The target was a P-II family nitrogen regulator.

Target sequence: MVKIEAIIRPERVNQVVQALEDIGCKGFHFVNVTGQGQQQGVEVFTGRGATTTSRSSLPKTLLVTVVKDDQKDSVVEAIIESARSGNIGDGKIFVSSVGEVIRVRTGDRNEDAL

Starting minibinder sequence: GNGEPVPEEVYYAYFAEFFARLQRISAAEARDFMRRTRAEAREVFKNDEQFNDFMGYANANAKQQFGPDAEPPDQ

Folding the sequences together gives this model.
Amino acid sequence: MVKIEAIIRPERVNQVVQALEDIGCKGFHFVNVTGQGQQQGVEVFTGRGATTTSRSSLPKTLLVTVVKDDQKDSVVEAIIESARSGNIGDGKIFVSSVGEVIRVRTGDRNEDAL
Amino acid sequence: GNGEPVPEEVYYAYFAEFFARLQRISAAEARDFMRRTRAEAREVFKNDEQFNDFMGYANANAKQQFGPDAEPPDQ
Repeated sequence: MVKIEAIIRPERVNQVVQALEDIGCKGFHFVNVTGQGQQQGVEVFTGRGATTTSRSSLPKTLLVTVVKDDQKDSVVEAIIESARSGNIGDGKIFVSSVGEVIRVRTGDRNEDAL
Repeated sequence: GNGEPVPEEVYYAYFAEFFARLQRISAAEARDFMRRTRAEAREVFKNDEQFNDFMGYANANAKQQFGPDAEPPDQ
């Protein structure tokens, strides 16, 4: 089982949700976050050097889902295809192992909890 | 319409303002709030791509927070 954490442009969240639902991935949540990354925010220079809108902290959406190992590649590809604009700031996807998943309501474990 | 896009700074400021307003309403207010949001967004975003992308963001957040009943009926 893997956890997929996708940092994406907030305006792409609906397209990503639709793409995930289309491939049968319905267990996900997303939150609004402020992103700070290597690409740095775009500077808006107003003719003064003292204050900038150098915003490496642009708004982003963090989407989280846990899927079976054999679903990983299809889920990652669906997120890429629906989230990319081709420009700096499209975000990142983090994939990590999950040792155990437990449904709180039933105590179901692992794939039975997905 | 395909009007001039608003600058990116204004665009994302409106996303943040929408989300802040969404946190101040109850589930009972959500459908009317989303109708007003759509009407207001049509006035703010003359460019169809920006309008549709914003409404996608707004609908996805409202649906996750209040469930599917928060989405307004199609016009």

Every structure and every change in binding here was predicted by a computer model, and none was measured in the lab.

## Round 1: F19W and E71V

We begin with F19W and E71V, which together ranked better and gave the new parent, the design on which further edits were made. In the binder's first helix, tryptophan lay against target N32, as phenylalanine had. Loop position 71 had no lasting contact before or after. The larger ring may have covered N32 better, but we cannot divide the credit.

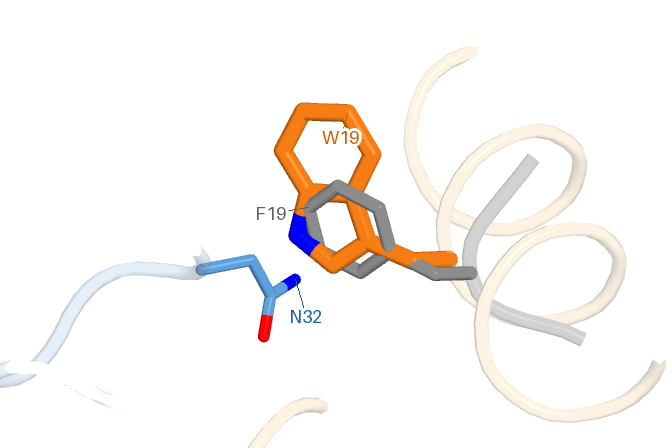
F19W beside target N32, with the old side chain in gray, the new one in orange and the target in blue. The close-ups each come from a single predicted structure, whose polar contacts are dashed; only those that persist from model to model count as bonds in the text.

## Round 2: Q64Y

Q64Y, in the third helix, ranked far worse. The parent's glutamine rested against target H29 and F30 and hydrogen-bonded to the F30 backbone. Tyrosine kept both neighbors but lost the bond, and new contacts from binder Y57 and N61 to target N32 apparently could not compensate.

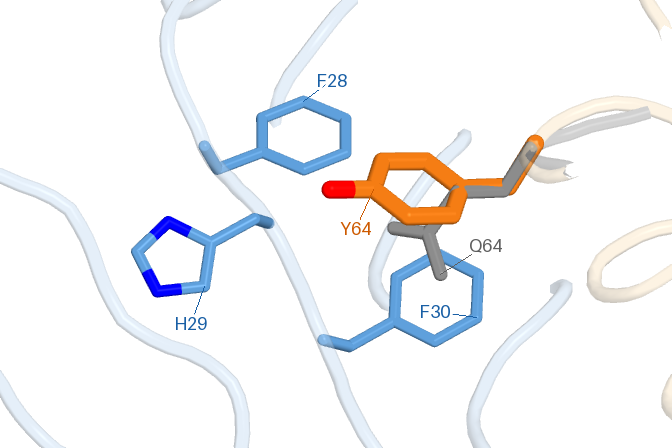
Q64Y near target F28, H29 and F30, with the old binder laid onto the new pose.

## Round 3: Q64M

With Q64M, the design was less likely to bind, by the model. Methionine settled against target F28 and F30, seemingly good company for a greasy side chain. But it had no amide to offer the F30 backbone, which probably mattered more.

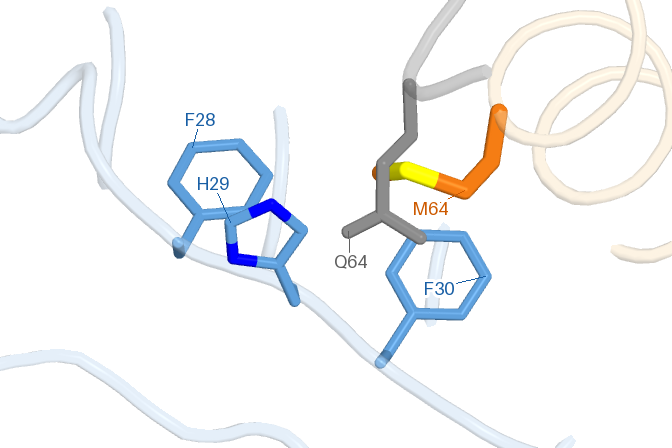
Q64M with target F28, H29 and F30.

## Round 4: D53L

D53L was predicted to be neutral and was not kept. Both side chains sat against target E11 from the third helix. You might have expected a benefit from removing an acid next to another acid, but that alone seemed insufficient.

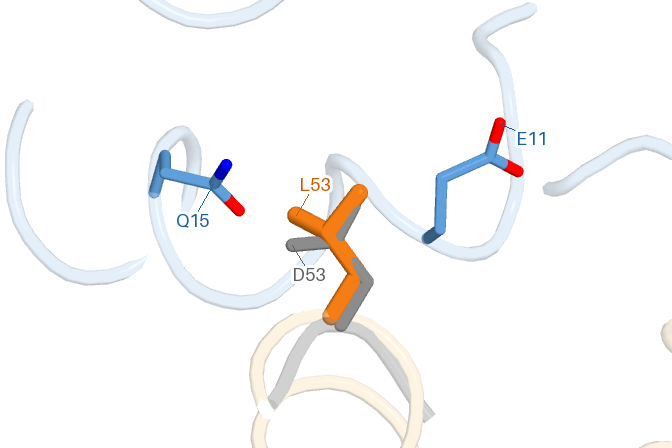
D53L alongside target E11 and Q15.

## Round 5: Q64S

Q64S ranked worse than the parent. Serine still touched target F30 but gave up H29 and the backbone hydrogen bond. Its hydroxyl could form such a bond in principle, so the likely problem was reach.

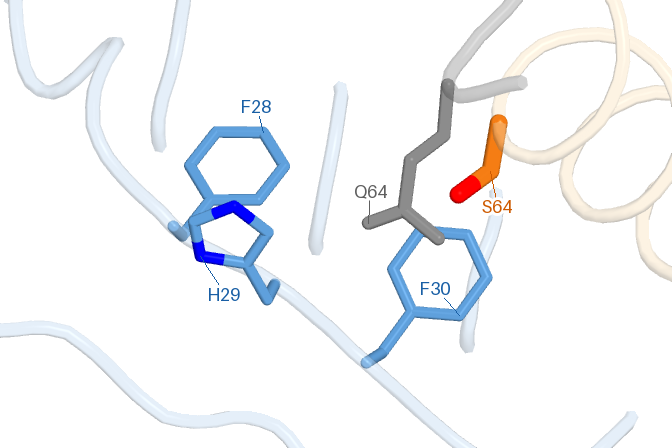
Q64S near target F28, H29 and F30.

## Round 6: A16E

The model found A16E beneficial, and the edit joined the parent. Alanine, in the first helix, had made no consistent contact, whereas the longer glutamate reached target P59. No salt bridge appeared, so added packing against the proline ring was the plausible explanation.

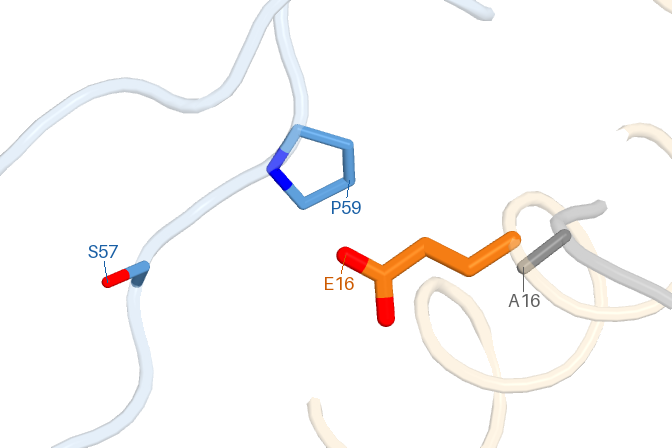
A16E with target S57 and P59.

## Round 7: E9S and D53G

E9S with D53G made binding more likely, by the model, and both were carried forward. Position 9, in the first helix, had no stable contact either way. Glycine 53 only grazed target E11, where aspartate had packed, and binder A60 now met target F30. Since leucine had made little difference, perhaps losing bulk let the third helix settle, although E9S could also have contributed.

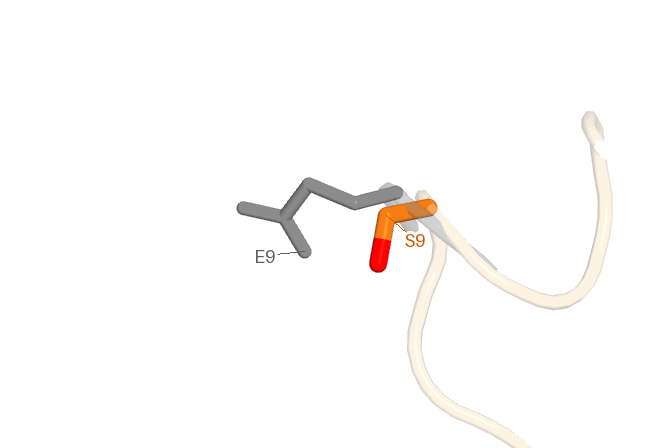
E9S, with no target residue close enough to be drawn.

## Round 8: G56T and Q64G

The pair G56T and Q64G ranked far worse. The model could not place this binder reliably, so we have only the parent's contacts to go on. There, G56 in the third helix skimmed target V13 and N14, and Q64 held the F30 backbone. Crowding by threonine and loss of the glutamine were both possible causes.

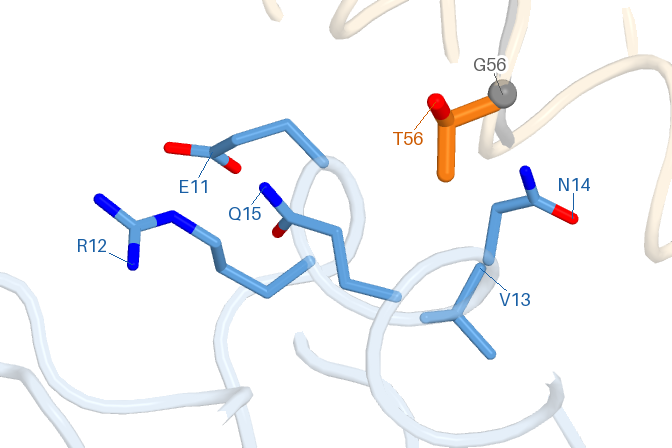
G56T laid onto the parent's pose, with target E11, R12, V13, N14 and Q15.

## Round 9: N61I and Q64N

Together, N61I and Q64N were predicted to be deleterious. In the third helix, isoleucine 61 leaned on target F30, which the old asparagine had only brushed. The shorter amide at 64 bonded to the backbone of target F28 instead of F30. The binder shifted: its W19 picked up target V31, but Y11 left target E11 and Y57 left target N32. Those losses may have outweighed the gains.

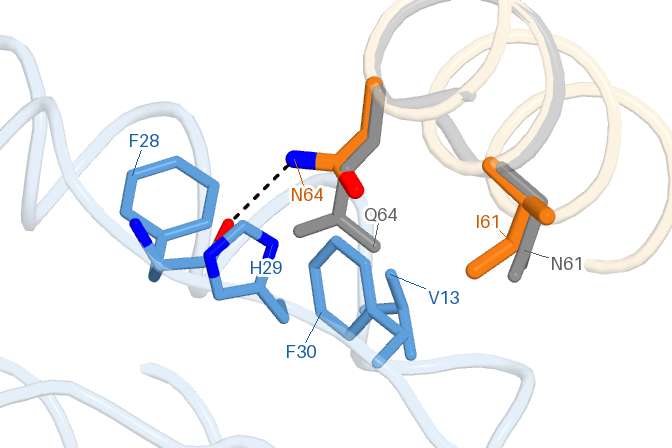
Q64N and N61I near target V13, F28, H29 and F30, with the old binder laid onto the new pose.

## Round 10: Y11E and A60E

Next came Y11E with A60E, and the design ranked worse. Glutamate 60 extended beyond alanine's partner, target F30, to V13, N14 and V17, hydrogen-bonding to N14. Binder E8 also gained a salt bridge to target R9. But look at the first helix: the tyrosine that had covered target E11 became a negative charge beside it. Repulsion was a reasonable suspect, though neither edit was tested alone.

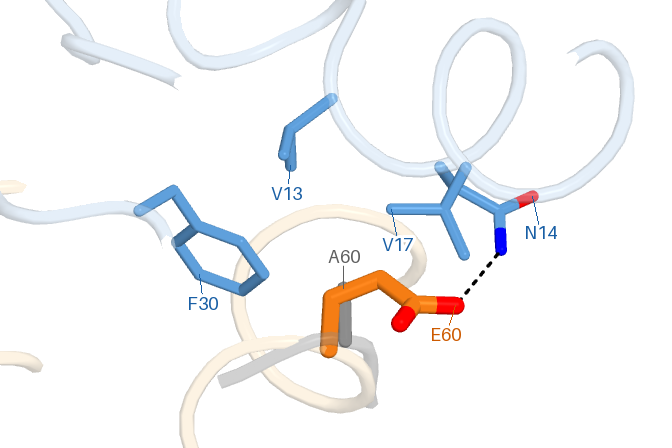
A60E among target V13, N14, V17 and F30.

## Round 11: F15H and Q64L

F15H plus Q64L left the design far less likely to bind, by the model. In the first helix, phenylalanine had lain across target P10 and E11, which the smaller, more polar histidine hardly reached. Leucine 64 stayed against target F30 without the backbone bond, so both helices gave something up.

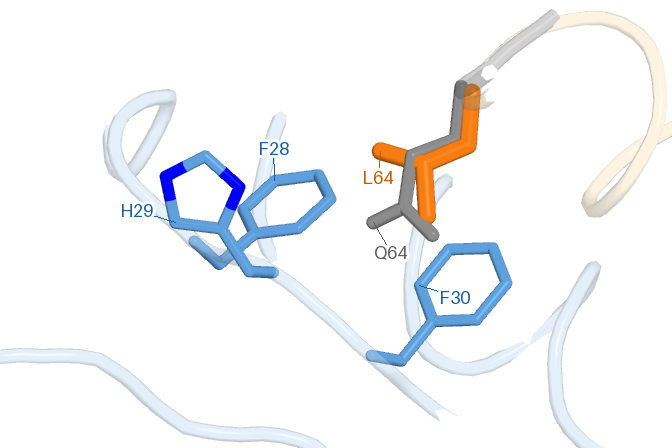
Q64L with target F28, H29 and F30.

## Round 12: Q64L

On its own, Q64L ranked worse. Again the hydrogen bond disappeared, and binder A60 also came away from target F30. Now compare the previous round: the drop was larger with F15H included, suggesting that the phenylalanine made its own contribution.

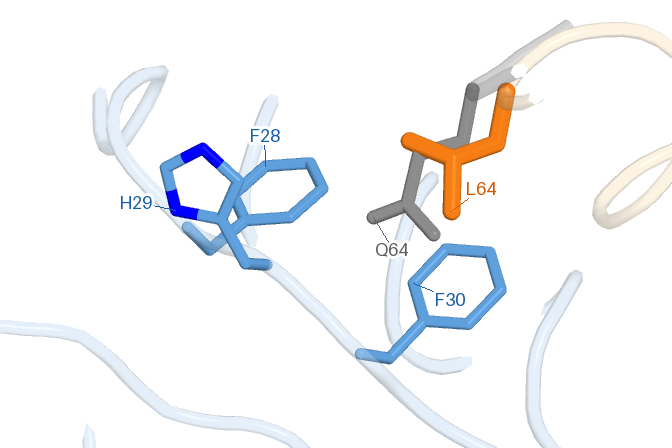
Q64L beside target F28, H29 and F30.

## Round 13: A60S

A60S ranked about the same, so the parent kept alanine. Serine preserved the contact with target F30 and added a hydrogen bond to N14. Polar groups give up water to pair with each other, and here that trade may simply have broken even.

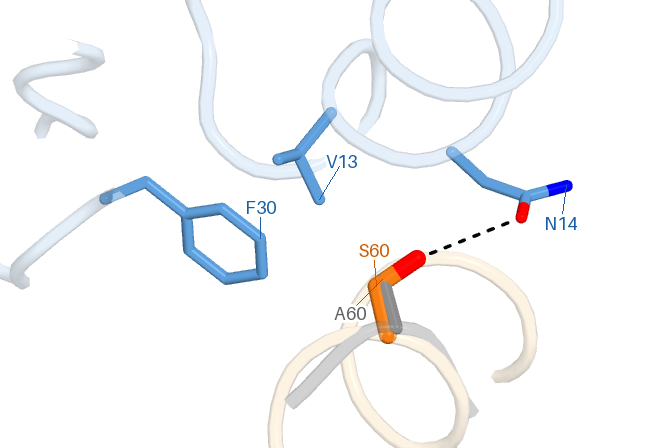
A60S near target V13, N14 and F30.

## Round 14: Y57F

The prediction for Y57F was neutral, and tyrosine stayed. From the third helix, phenylalanine covered the same target residues, P10, V13 and N32, but lacked the hydrogen bond to N32. The ring therefore seemed to do most of the work.

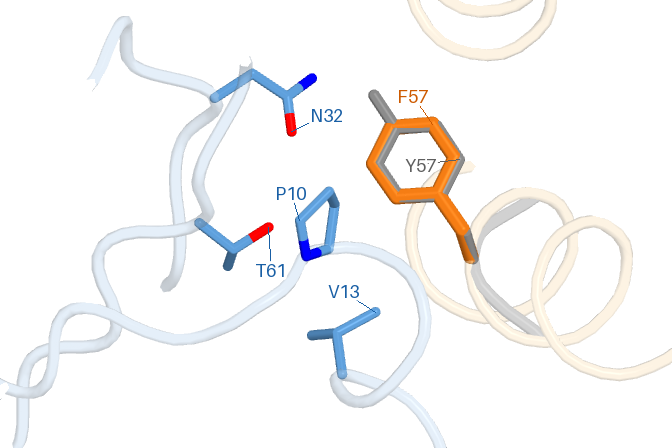
Y57F with target P10, V13, N32 and T61.

## Round 15: W19K and G56T

Combining W19K with G56T was predicted to be strongly deleterious, and no trustworthy arrangement of the complex emerged. Lysine removed the ring that had rested on target N32, while threonine added bulk near target V13 and N14. Both designs carrying G56T lacked a reliable placement, which cast suspicion on it without isolating it.

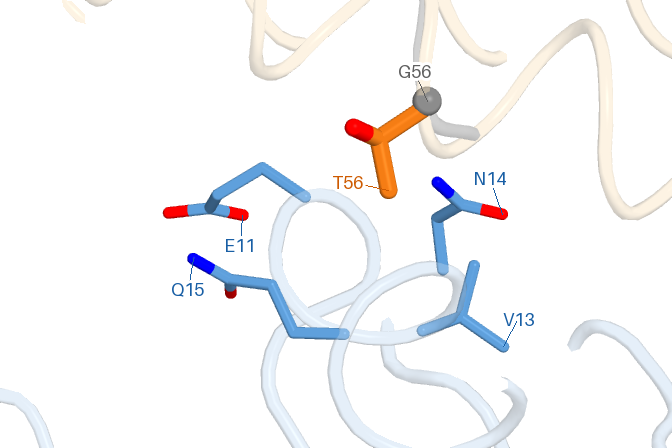
G56T laid onto the parent's pose, with target E11, V13, N14 and Q15.

## Round 16: G53H and A60T

G53H with A60T ranked far worse. Histidine pressed on target E11, which glycine had scarcely met. Threonine kept target F30, added V13, N14 and V17, and hydrogen-bonded to N14. These contacts did not explain the drop, although extra bulk may have kept the third helix from seating comfortably.

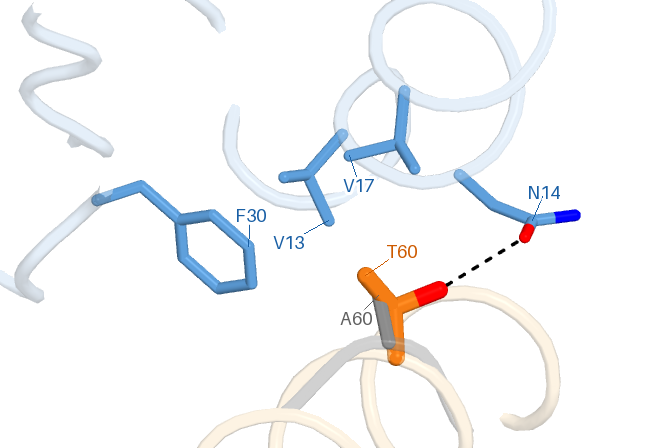
A60T among target V13, N14, V17 and F30.

## What the predictions favored

The best design was the parent from round 7, carrying E9S, A16E, F19W, D53G and E71V. It ranked far better than the start, with a confidently predicted interface.

Final sequence: GNGEPVPESVYYAYFEEFWARLQRISAAEARDFMRRTRAEAREVFKNDEQFNGFMGYANANAKQQFGPDAVPPDQ

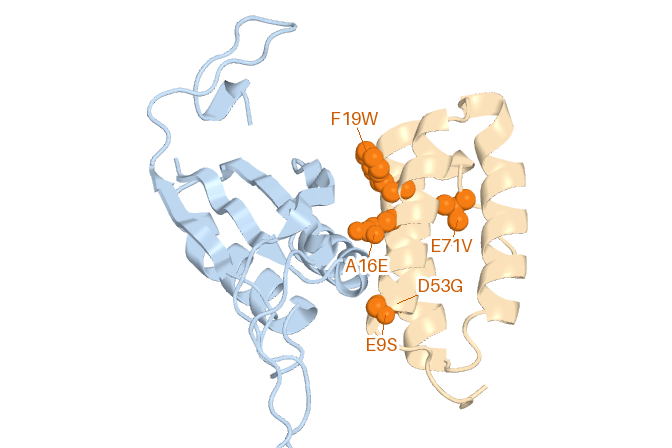
The whole final complex, with the target in pale blue, the binder in pale orange and side chains that differ from the start as orange spheres.

So what did this target want? The predictions favored aromatic rings on the binder's first helix: Y11, Y12 and F15 over the target's P10 and E11 patch, and W19 against target N32. Nearby, glutamate was preferred to alanine at binder position 16.

On the third helix, they favored a ring at 57, with or without its hydroxyl, and small residues at 53, 56 and 60, although the case against bulk came from paired edits and leucine was tolerated at 53. Paired edits also argued against an acid at binder position 11, histidine at 15 and lysine at 19. The clearest preference was for glutamine at 64, hydrogen-bonded to the backbone of target F30: every design that replaced it ranked worse.